# Side chains at the interface of a minibinder and a bacterial HAD family hydrolase

The binder covers a surface of helices, strand edges and loops on a bacterial HAD family hydrolase, where aromatic and aliphatic side chains lie among polar ones. It is a 72-residue minibinder that meets this target through a long N-terminal loop, several strands and its C-terminal tail.

Target sequence: MSNKKIYAFDVDDTLEISKGPVPVGELRRLRLEGHVVGLCGNWAVFTNAVPGWENLVSFLGPVGTSKEEFLRQIKKYCKANEYILVGNDPAVFGGSNDRGAASAAGWRFIQEQNFANGER

Starting binder: NFNFPFIFLKRDDTPLEKLKDEDGDIIVITLKHEDDIVYIRFKKESGEVVQEIEIDKKTGEVKVNGKLIKLQ

This is the structural model for those sequences.
């Protein structure tokens, strides 16, 4: 338990099911290592594409709020040694500002390609 | 009025604090598949539904309390 981390994954351009480099199986691998895994993004793409999704992730969101506020709420209800958002860097993609949302909510940010290359 | 900005799925490995509304009532999240819709309901222990999320399995559209929302 002392090494438990919480990982939140963006969906679009992050997970393989939505044009990203991170395989869905990697989420299962993190869970088998004792980590908590959830989604922070366009999560309905995941729930529509992944059989058994309700048993693969522990949380989904945002629902009706910003990514920043959602990440704050996860920290409120889920205690861990570290909080990591895996997502897109707008300086590279020009998309959503996952780095900024993570920074503002006190989460460590890992760019999706770096995670795919082994960064944890 | 009051929305929960997340969906917690019940898992043995999740260290979740109890979810409560503004009055301190415990909120339980239930999930039900009906044909092409997934219903996610936030309920008081009394059974009163205080928030409902619908996911359309065919379109990926999401509604909160009957209102279509856009995901990021």
């Amino acid at each position: 338990m002392s090494n438990k981390k919480i990982y939140a994954f963006d969906v679009d351009d992050t997970l393989e099911i939505s044009k990203g480099p991170v395989p869905v199986g990697e989420l299962r691998r993190l869970r088998l290592e004792g980590h908590v895994v959830g989604l922070c993004g366009n999560w309905a793409v995941f729930t529509n594409a992944v059989p058994g999704w309700e048993n693969l992730v522990s949380f989904l969101g945002p629902v009706g709020t910003s990514k920043e506020e959602f990440l704050r709420q996860i920290k409120k209800y889920c205690k861990a040694n570290e909080y990591i958002l895996v997502g897109n860097d707008p300086a590279v993609f020009g998309g959503s500002n996952d780095r900024g949302a993570a920074s503002a909510a006190g989460w460590r940010f890992i760019q999706e390609q770096n995670f795919a290359n082994g960064e944890r | 009025n009051f929305n929960f900005p997340f969906i917690f799925l019940k898992r043995d490995d999740t260290p979740l604090e109890k979810l409560k509304d503004e009055d301190g009532d415990i909120i339980v999240i239930t999930l039900k598949h009906e044909d092409d819709i997934v219903y996610i309901r936030f309920k008081k222990e009394s059974g009163e539904v205080v928030q409902e999320i619908e996911i359309d399995k065919k379109t990926g559209e999401v509604k909160v309390n009957g209102k279509l929302i856009k995901l990021q």

All structures and outcomes here are computational, judged from predicted complexes and not from an assay. Every substitution is in the binder, and each variant is built on and compared with the current lead, initially the starting design.

## Variant 1

Problem: Binder F8, in the long loop, packs against target F59, I74, Y77 and C78, while L71 in the tail rests on target N42, W43 and A44. Is F8→I + L71→Q predicted to improve on the current lead?

Solution: No, it is a large step backward. I8 only grazes target S58 and F59, and Q71 loses target A44. Isoleucine probably cannot fill the ring's hydrophobic site, though either substitution may contribute.

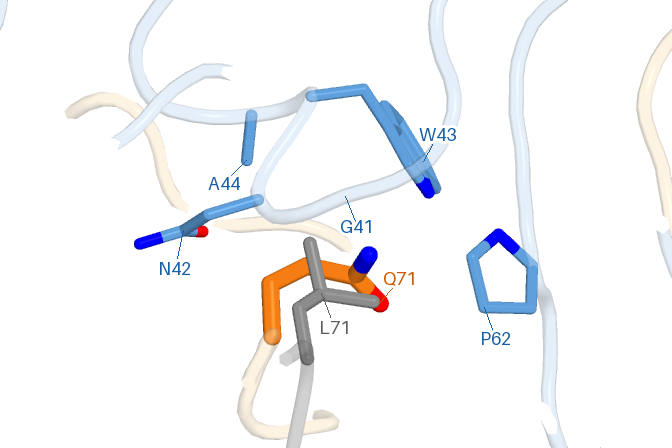
L71→Q beside target N42, W43 and A44, with the old side chain gray, the new one orange and target residues blue. In every panel, a dashed line is a polar contact in that particular model; the text follows the consensus of the predictions, so the two can differ.

## Variant 2

Problem: In the binder's loop, D13 forms a salt bridge with target R31 and a backbone hydrogen bond to target K4, and K18 brushes target Y77. Binder V64, on strand 4, grazes target V63. State how D13→E + K18→G + V64→I alters the predicted interaction.

Solution: It is greatly diminished. E13 keeps the salt bridge but loses the hydrogen bond, and I64 packs on target V63. Binder F8 loses target Y77, and binder L9 loses target V57 and S58, suggesting that a longer acid or a flexible glycine unsettles the loop.

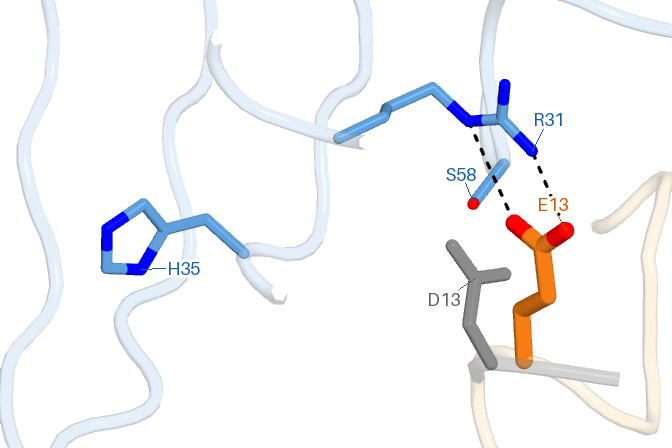
D13→E near target R31, H35 and S58.

## Variant 3

Problem: Binder F6 lies in the loop against target F70, Q73 and Y77, with D13 and V64 placed as before. Is predicted binding preserved, improved or reduced following F6→K + D13→E + V64→I?

Solution: Sharply reduced, with no reliable pose. Lysine plausibly suits this aromatic patch poorly, but the other two substitutions also appear in unsuccessful variant 2, so it cannot take all the blame.

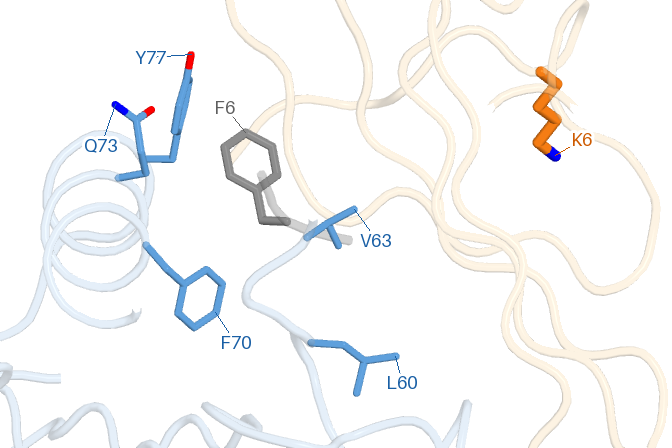
F6→K, laid onto the earlier pose, with target F70, Q73 and Y77.

## Variant 4

Problem: Binder D13 pairs with target R31, and nearby binder L16 packs on target Y77. Is the binder expected to bind better with D13→L + L16→I?

Solution: No, much worse. L13 settles against target V36, S58 and C78, while I16 packs on target C78 and K79 and makes a backbone hydrogen bond with Y77. Binder D12 takes over the salt bridge, but binder L31, I53 and L71 each lose contacts. The rearranged loop may compromise the fit elsewhere.

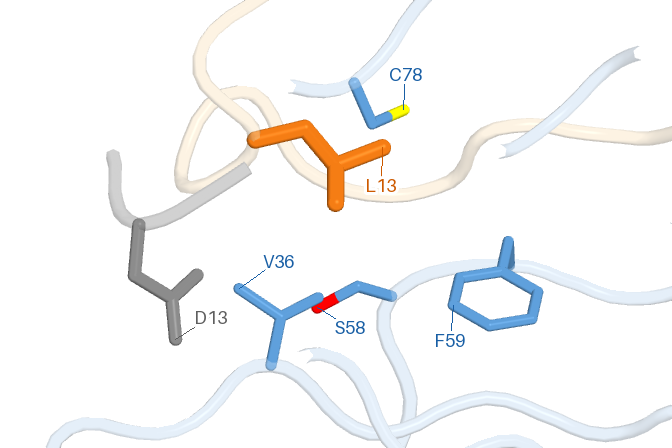
D13→L, with the old binder laid onto the new pose, near target V36, S58 and C78.

## Variant 5

Problem: Neither binder R11, in the loop, nor binder E54, on strand 3, touches the target steadily. Is R11→N + E54→V a predicted improvement on the current lead?

Solution: Yes, an improvement, and it becomes the current lead. N11 hydrogen-bonds to target R31 and to the backbone of target E54 and V57, while binder V54 makes no steady contact. A short, neutral amide plausibly fits where arginine would face another positive charge, although the substitutions are not tested separately.

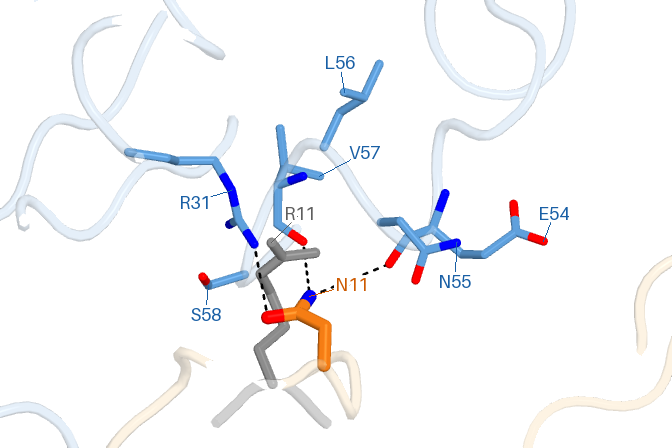
R11→N among target R31, E54, V57 and S58.

## Variant 6

Problem: Binder L9 packs on target W53, E54, V57, S58 and L60, pairing its backbone with S58. Binder T14, further along the loop, barely reaches target S58. State the predicted effect of L9→H + T14→I on the interaction.

Solution: It is greatly diminished, and the lead stands. H9 hydrogen-bonds to the backbone of target E54 and V57 but gives up W53, L60 and the S58 backbone pairing. I14 finds target V36, while binder N11 loses a hydrogen bond to target R31. The new contacts apparently cannot replace leucine's hydrophobic packing.

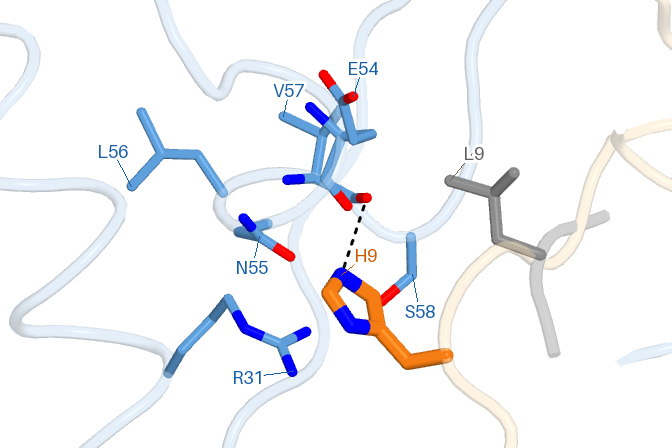
L9→H, with the old binder laid onto the new pose, near target E54, V57 and S58.

## Variant 7

Problem: Binder F6 covers target F70, Q73 and Y77, loop residue K10 has no steady partner, and binder V64 grazes target V63. Is modelled binding preserved, improved or reduced following F6→V + K10→Q + V64→L?

Solution: Improved, so all three substitutions enter the current lead. V6 packs on target F70 and I74, and binder F4 takes over target Q73 and Y77. L64 packs on target V63, while Q10 remains unengaged. The smaller valine may let two residues share the aromatic patch, but no substitution can be credited alone.

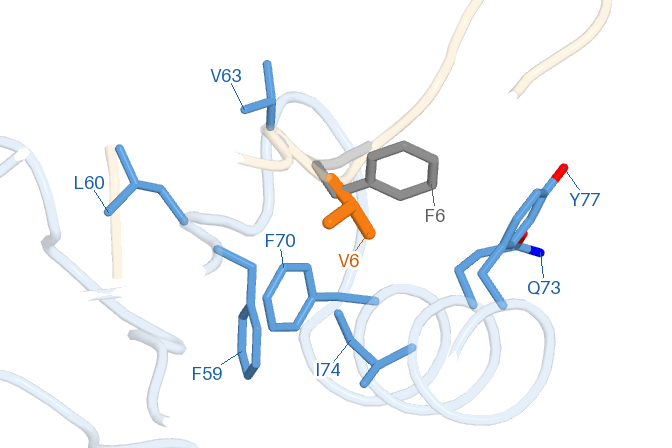
F6→V beside target F70, Q73, I74 and Y77.

## Variant 8

Problem: Binder F4 now rests on target Q73 and Y77. Binder P5 packs on target T65 and Q73 and makes a backbone hydrogen bond with V63, while I53, on strand 3, touches target W43 and V63. Is binding predicted to be better with F4→L + P5→T + I53→A?

Solution: No, far worse, and no dependable complex emerges. Losing an aromatic ring, proline's rigidity and a strand's hydrophobic bulk together probably removes too much support.

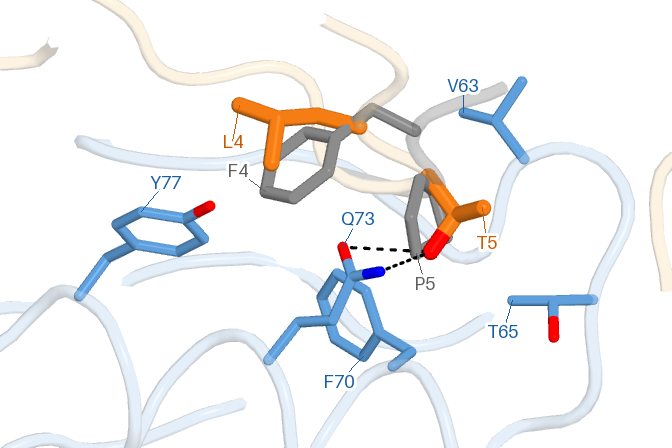
F4→L + P5→T near target V63, T65, Q73 and Y77.

## Variant 9

Problem: Binder F4 covers target Q73 and Y77, and binder V6 meets target F70 and I74. Would F4→R + V6→I be expected to improve on the current lead?

Solution: No, it is a large step backward. I6 keeps valine's partners and adds target Q73, but R4 only skims target V63 and Y77, and binder I53 loses target W43. Replacing the ring with a flexible, charged chain is the likelier cause.

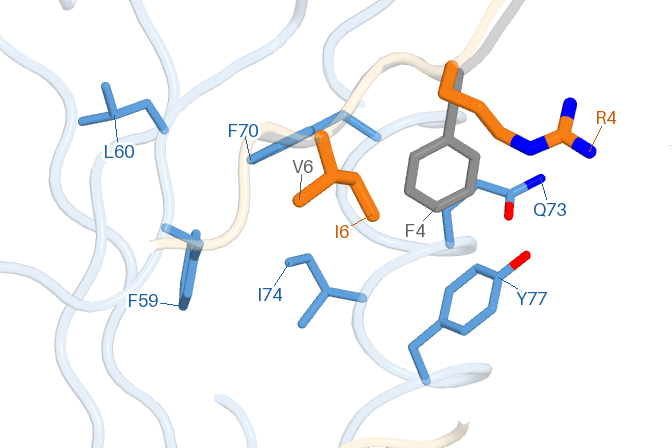
F4→R + V6→I beside target F70, Q73, I74 and Y77.

## Variant 10

Problem: Binder I7, in the loop, packs on target W43, L60 and V63 and pairs its backbone with L60. Binder G60, on strand 4, barely meets target N48. State how I7→V + G60→S changes the modelled interaction.

Solution: It is essentially unaltered, and the lead stays. V7 keeps its packing and backbone bond with target L60 but loses W43 and V63, while S60 hydrogen-bonds to target N48. Both changes may be minor, or they may offset each other.

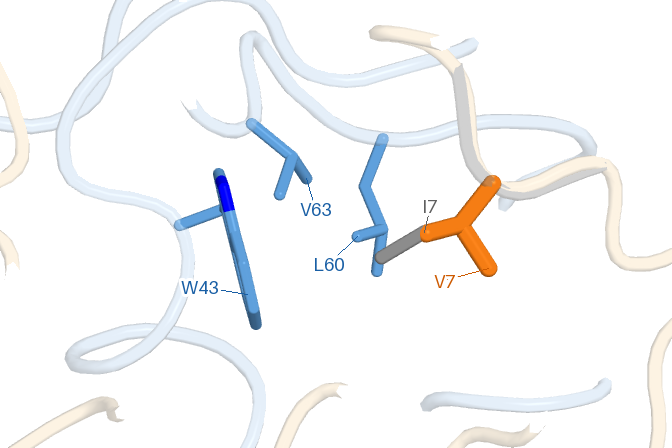
I7→V with target W43, L60 and V63.

## Variant 11

Problem: Binder K44, on strand 2, has no steady target contact, and binder G60 skims target N48. Is predicted binding preserved, improved or reduced following K44→R + G60→S?

Solution: Preserved, and neither substitution is kept. R44 also finds no partner. S60 again bonds to target N48, but binder K57 stops packing there, so one contact seemingly just replaces another.

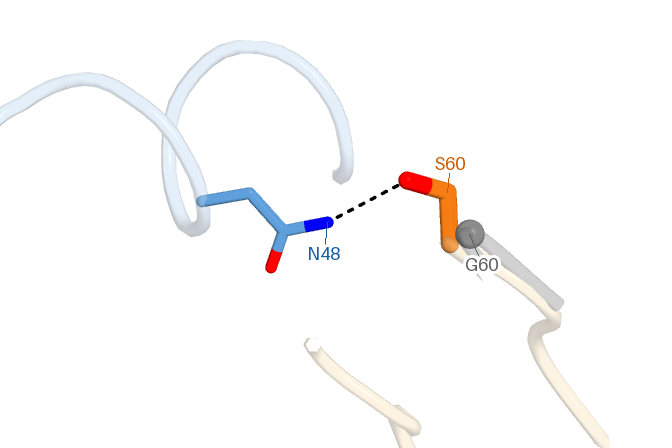
G60→S next to target N48.

## Variant 12

Problem: Binder V6 touches target F70 and I74, and binder I7 touches target W43, L60 and V63. Is the binder expected to bind better with V6→F + I7→V?

Solution: No, about the same, so the lead is retained. F6 reclaims target Q73 and Y77 as binder F4 loses them, and V7 holds only target L60. A ring from either position 4 or 6 appears able to serve this patch, which cautions against crediting valine alone in variant 7.

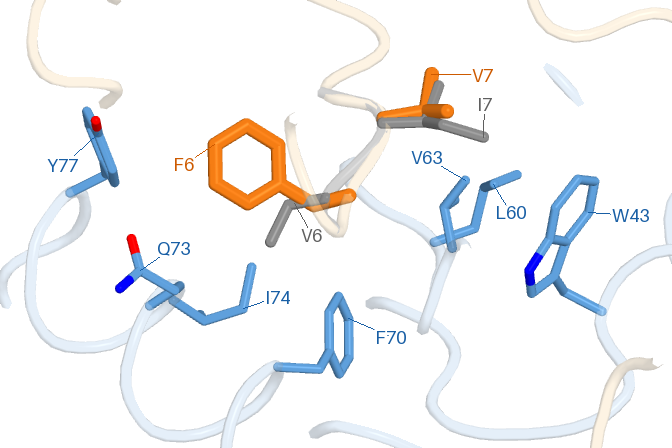
V6→F + I7→V with target W43, L60, F70, Q73 and Y77.

## Variant 13

Problem: Binder K57, in a loop between strands, packs on target N48, and binder L64 packs on target V63. Is K57→T + L64→W predicted to improve on the current lead?

Solution: No, a step backward. T57 barely reaches target N48, while W64 touches target V63 and G64. Threonine may be too short or tryptophan too bulky, and the contacts do not settle which.

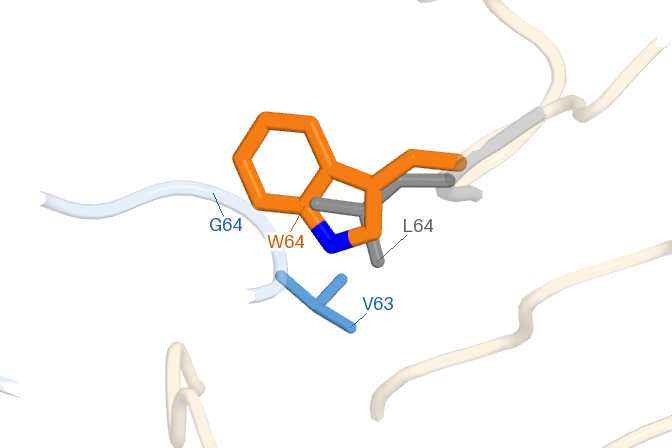
L64→W beside target V63 and G64.

## Variant 14

Problem: Binder I55, on strand 3, packs on target W43, and binder L71 covers target N42, W43 and A44. State what I55→Y + L71→H does to the predicted interaction.

Solution: It is greatly diminished. Y55 packs on target A44 and hydrogen-bonds to its backbone, while H71 retains only target N42. Both leave target W43, whose broad ring probably prefers the aliphatic cover it had.

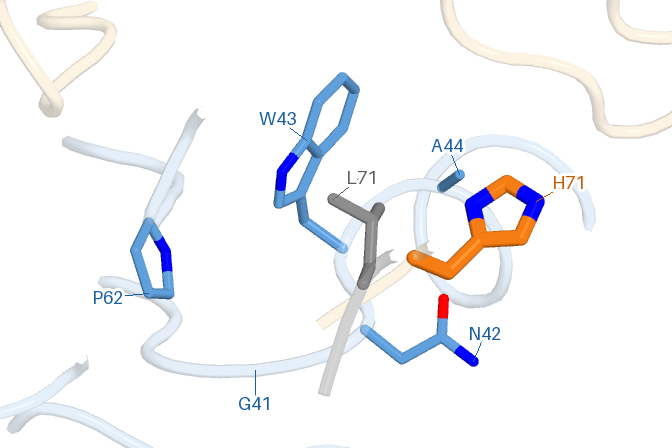
L71→H near target N42, W43 and A44.

## Variant 15

Problem: Binder P5 lies against target T65 and Q73 with its backbone bonded to V63, which binder L64 also touches. Is computed binding preserved, improved or reduced following P5→K + L64→F?

Solution: Greatly reduced. The binder adopts a different pose, with K5 lacking any steady contact and F64 still on target V63. Proline may hold the loop in register, as variant 8 also suggests, though a large ring at 64 accompanies a loss in variant 13 too.

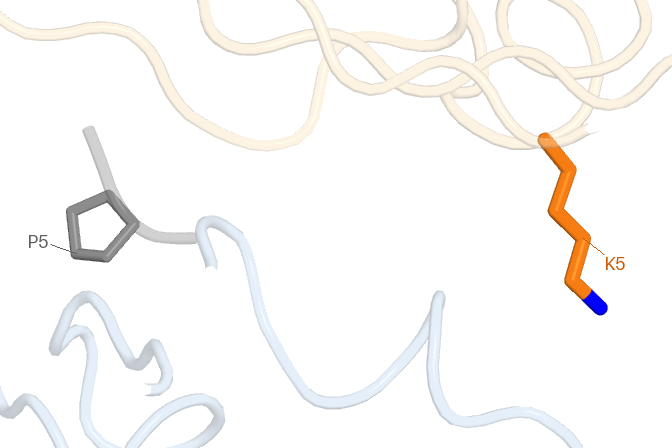
P5→K, with the old binder laid onto the new pose and no target residue close enough to draw.

## Variant 16

Problem: Binder I7 and I55 both pack on target W43, and I7 also meets target L60 and V63. Binder D12 forms a salt bridge with target R31 and a hydrogen bond to S58. Is binding predicted to be better with I7→A + D12→A + I55→E?

Solution: No, worse. A7 keeps only target L60, A12 disengages, and E55 turns to target A44 and a hydrogen bond with T47. Binder D13 and T14 pick up target R31 and S58, which may cushion the loss, leaving the uncovered W43 as a likely cost.

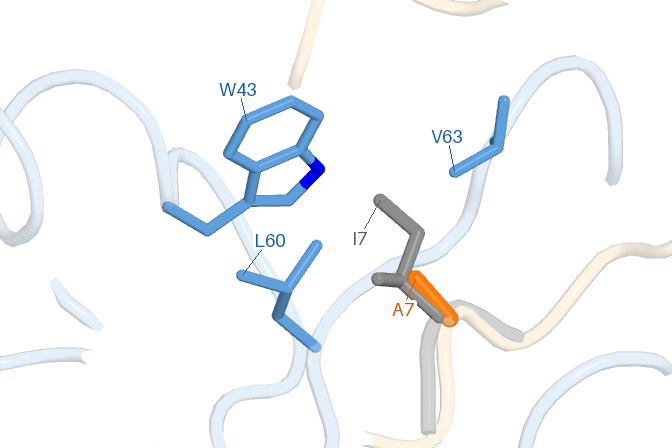
I7→A with target W43, L60 and V63.

## Variant 17

Problem: Binder I7 spans target W43, L60 and V63, and binder V62, on strand 4, lightly touches target W43 and A44. Is I7→V + V62→S a predicted improvement on the current lead?

Solution: No, a step backward. V7 again keeps only target L60, S62 merely grazes target A44, and binder F4 slips off target Q73 and Y77. Since I7→V is tolerated in variants 10 and 12, suspicion falls on serine, perhaps because it thins the hydrophobic surface beside target W43.

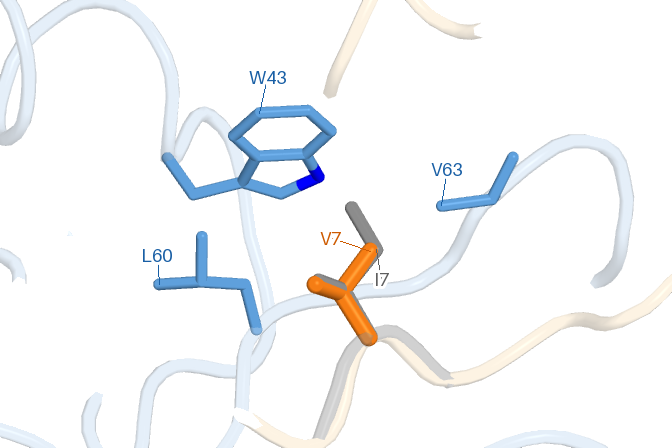
I7→V near target W43, L60 and V63.

## Variant 18

Problem: Binder F8 sits among target F59, I74, Y77 and C78, while the terminal Q72 only brushes target D10, G41, N42, K67 and S96. State how F8→K + Q72→M alters the predicted interaction.

Solution: It is greatly diminished, and the complex cannot be placed with confidence. A charge in this hydrophobic site is the probable cause, consistent with the loss that accompanies isoleucine there in variant 1.

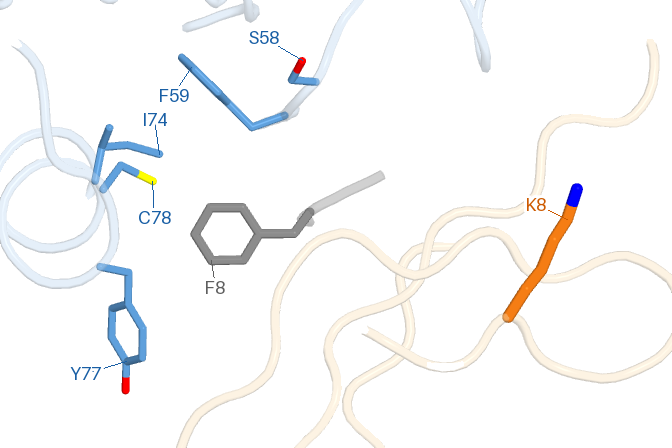
F8→K, laid onto the earlier pose, among target F59, I74, Y77 and C78.

## The final lead and what the target favors

The best design is variant 7, carrying F6→V + K10→Q + R11→N + E54→V + V64→L. It is predicted to bind better than the start, with a confidently modelled interface.

Final binder: NFNFPVIFLQNDDTPLEKLKDEDGDIIVITLKHEDDIVYIRFKKESGEVVQEIVIDKKTGEVKLNGKLIKLQ

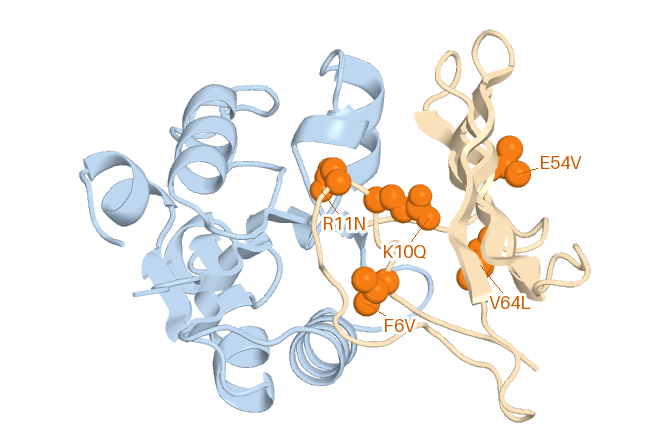
The final complex, with the target pale blue, the binder pale orange and side chains that differ from the start as orange spheres.

Because substitutions come in groups, each preference is an inference. The predictions favor a hydrophobic run at binder positions 4 to 9, with backbone hydrogen bonds to target V63, L60 and S58. They favor a phenylalanine at 4 or 6 over target Q73 and Y77, proline at 5, isoleucine or valine at 7, phenylalanine at 8 against target F59 and I74, and leucine at 9 against target W53 and L60.

Further along, they favor short polar side chains: asparagine at binder 11 and aspartate at 12 near target R31 and S58, with aspartate retained at 13. Around target W43 and V63, they favor aliphatic residues at binder 53, 55, 62, 64 and 71.

The predictions disfavor positive charges within the hydrophobic run, large rings at binder 64, and polar replacements around target W43. A hydrogen bond gained at the expense of hydrophobic packing brings no predicted advantage in these variants.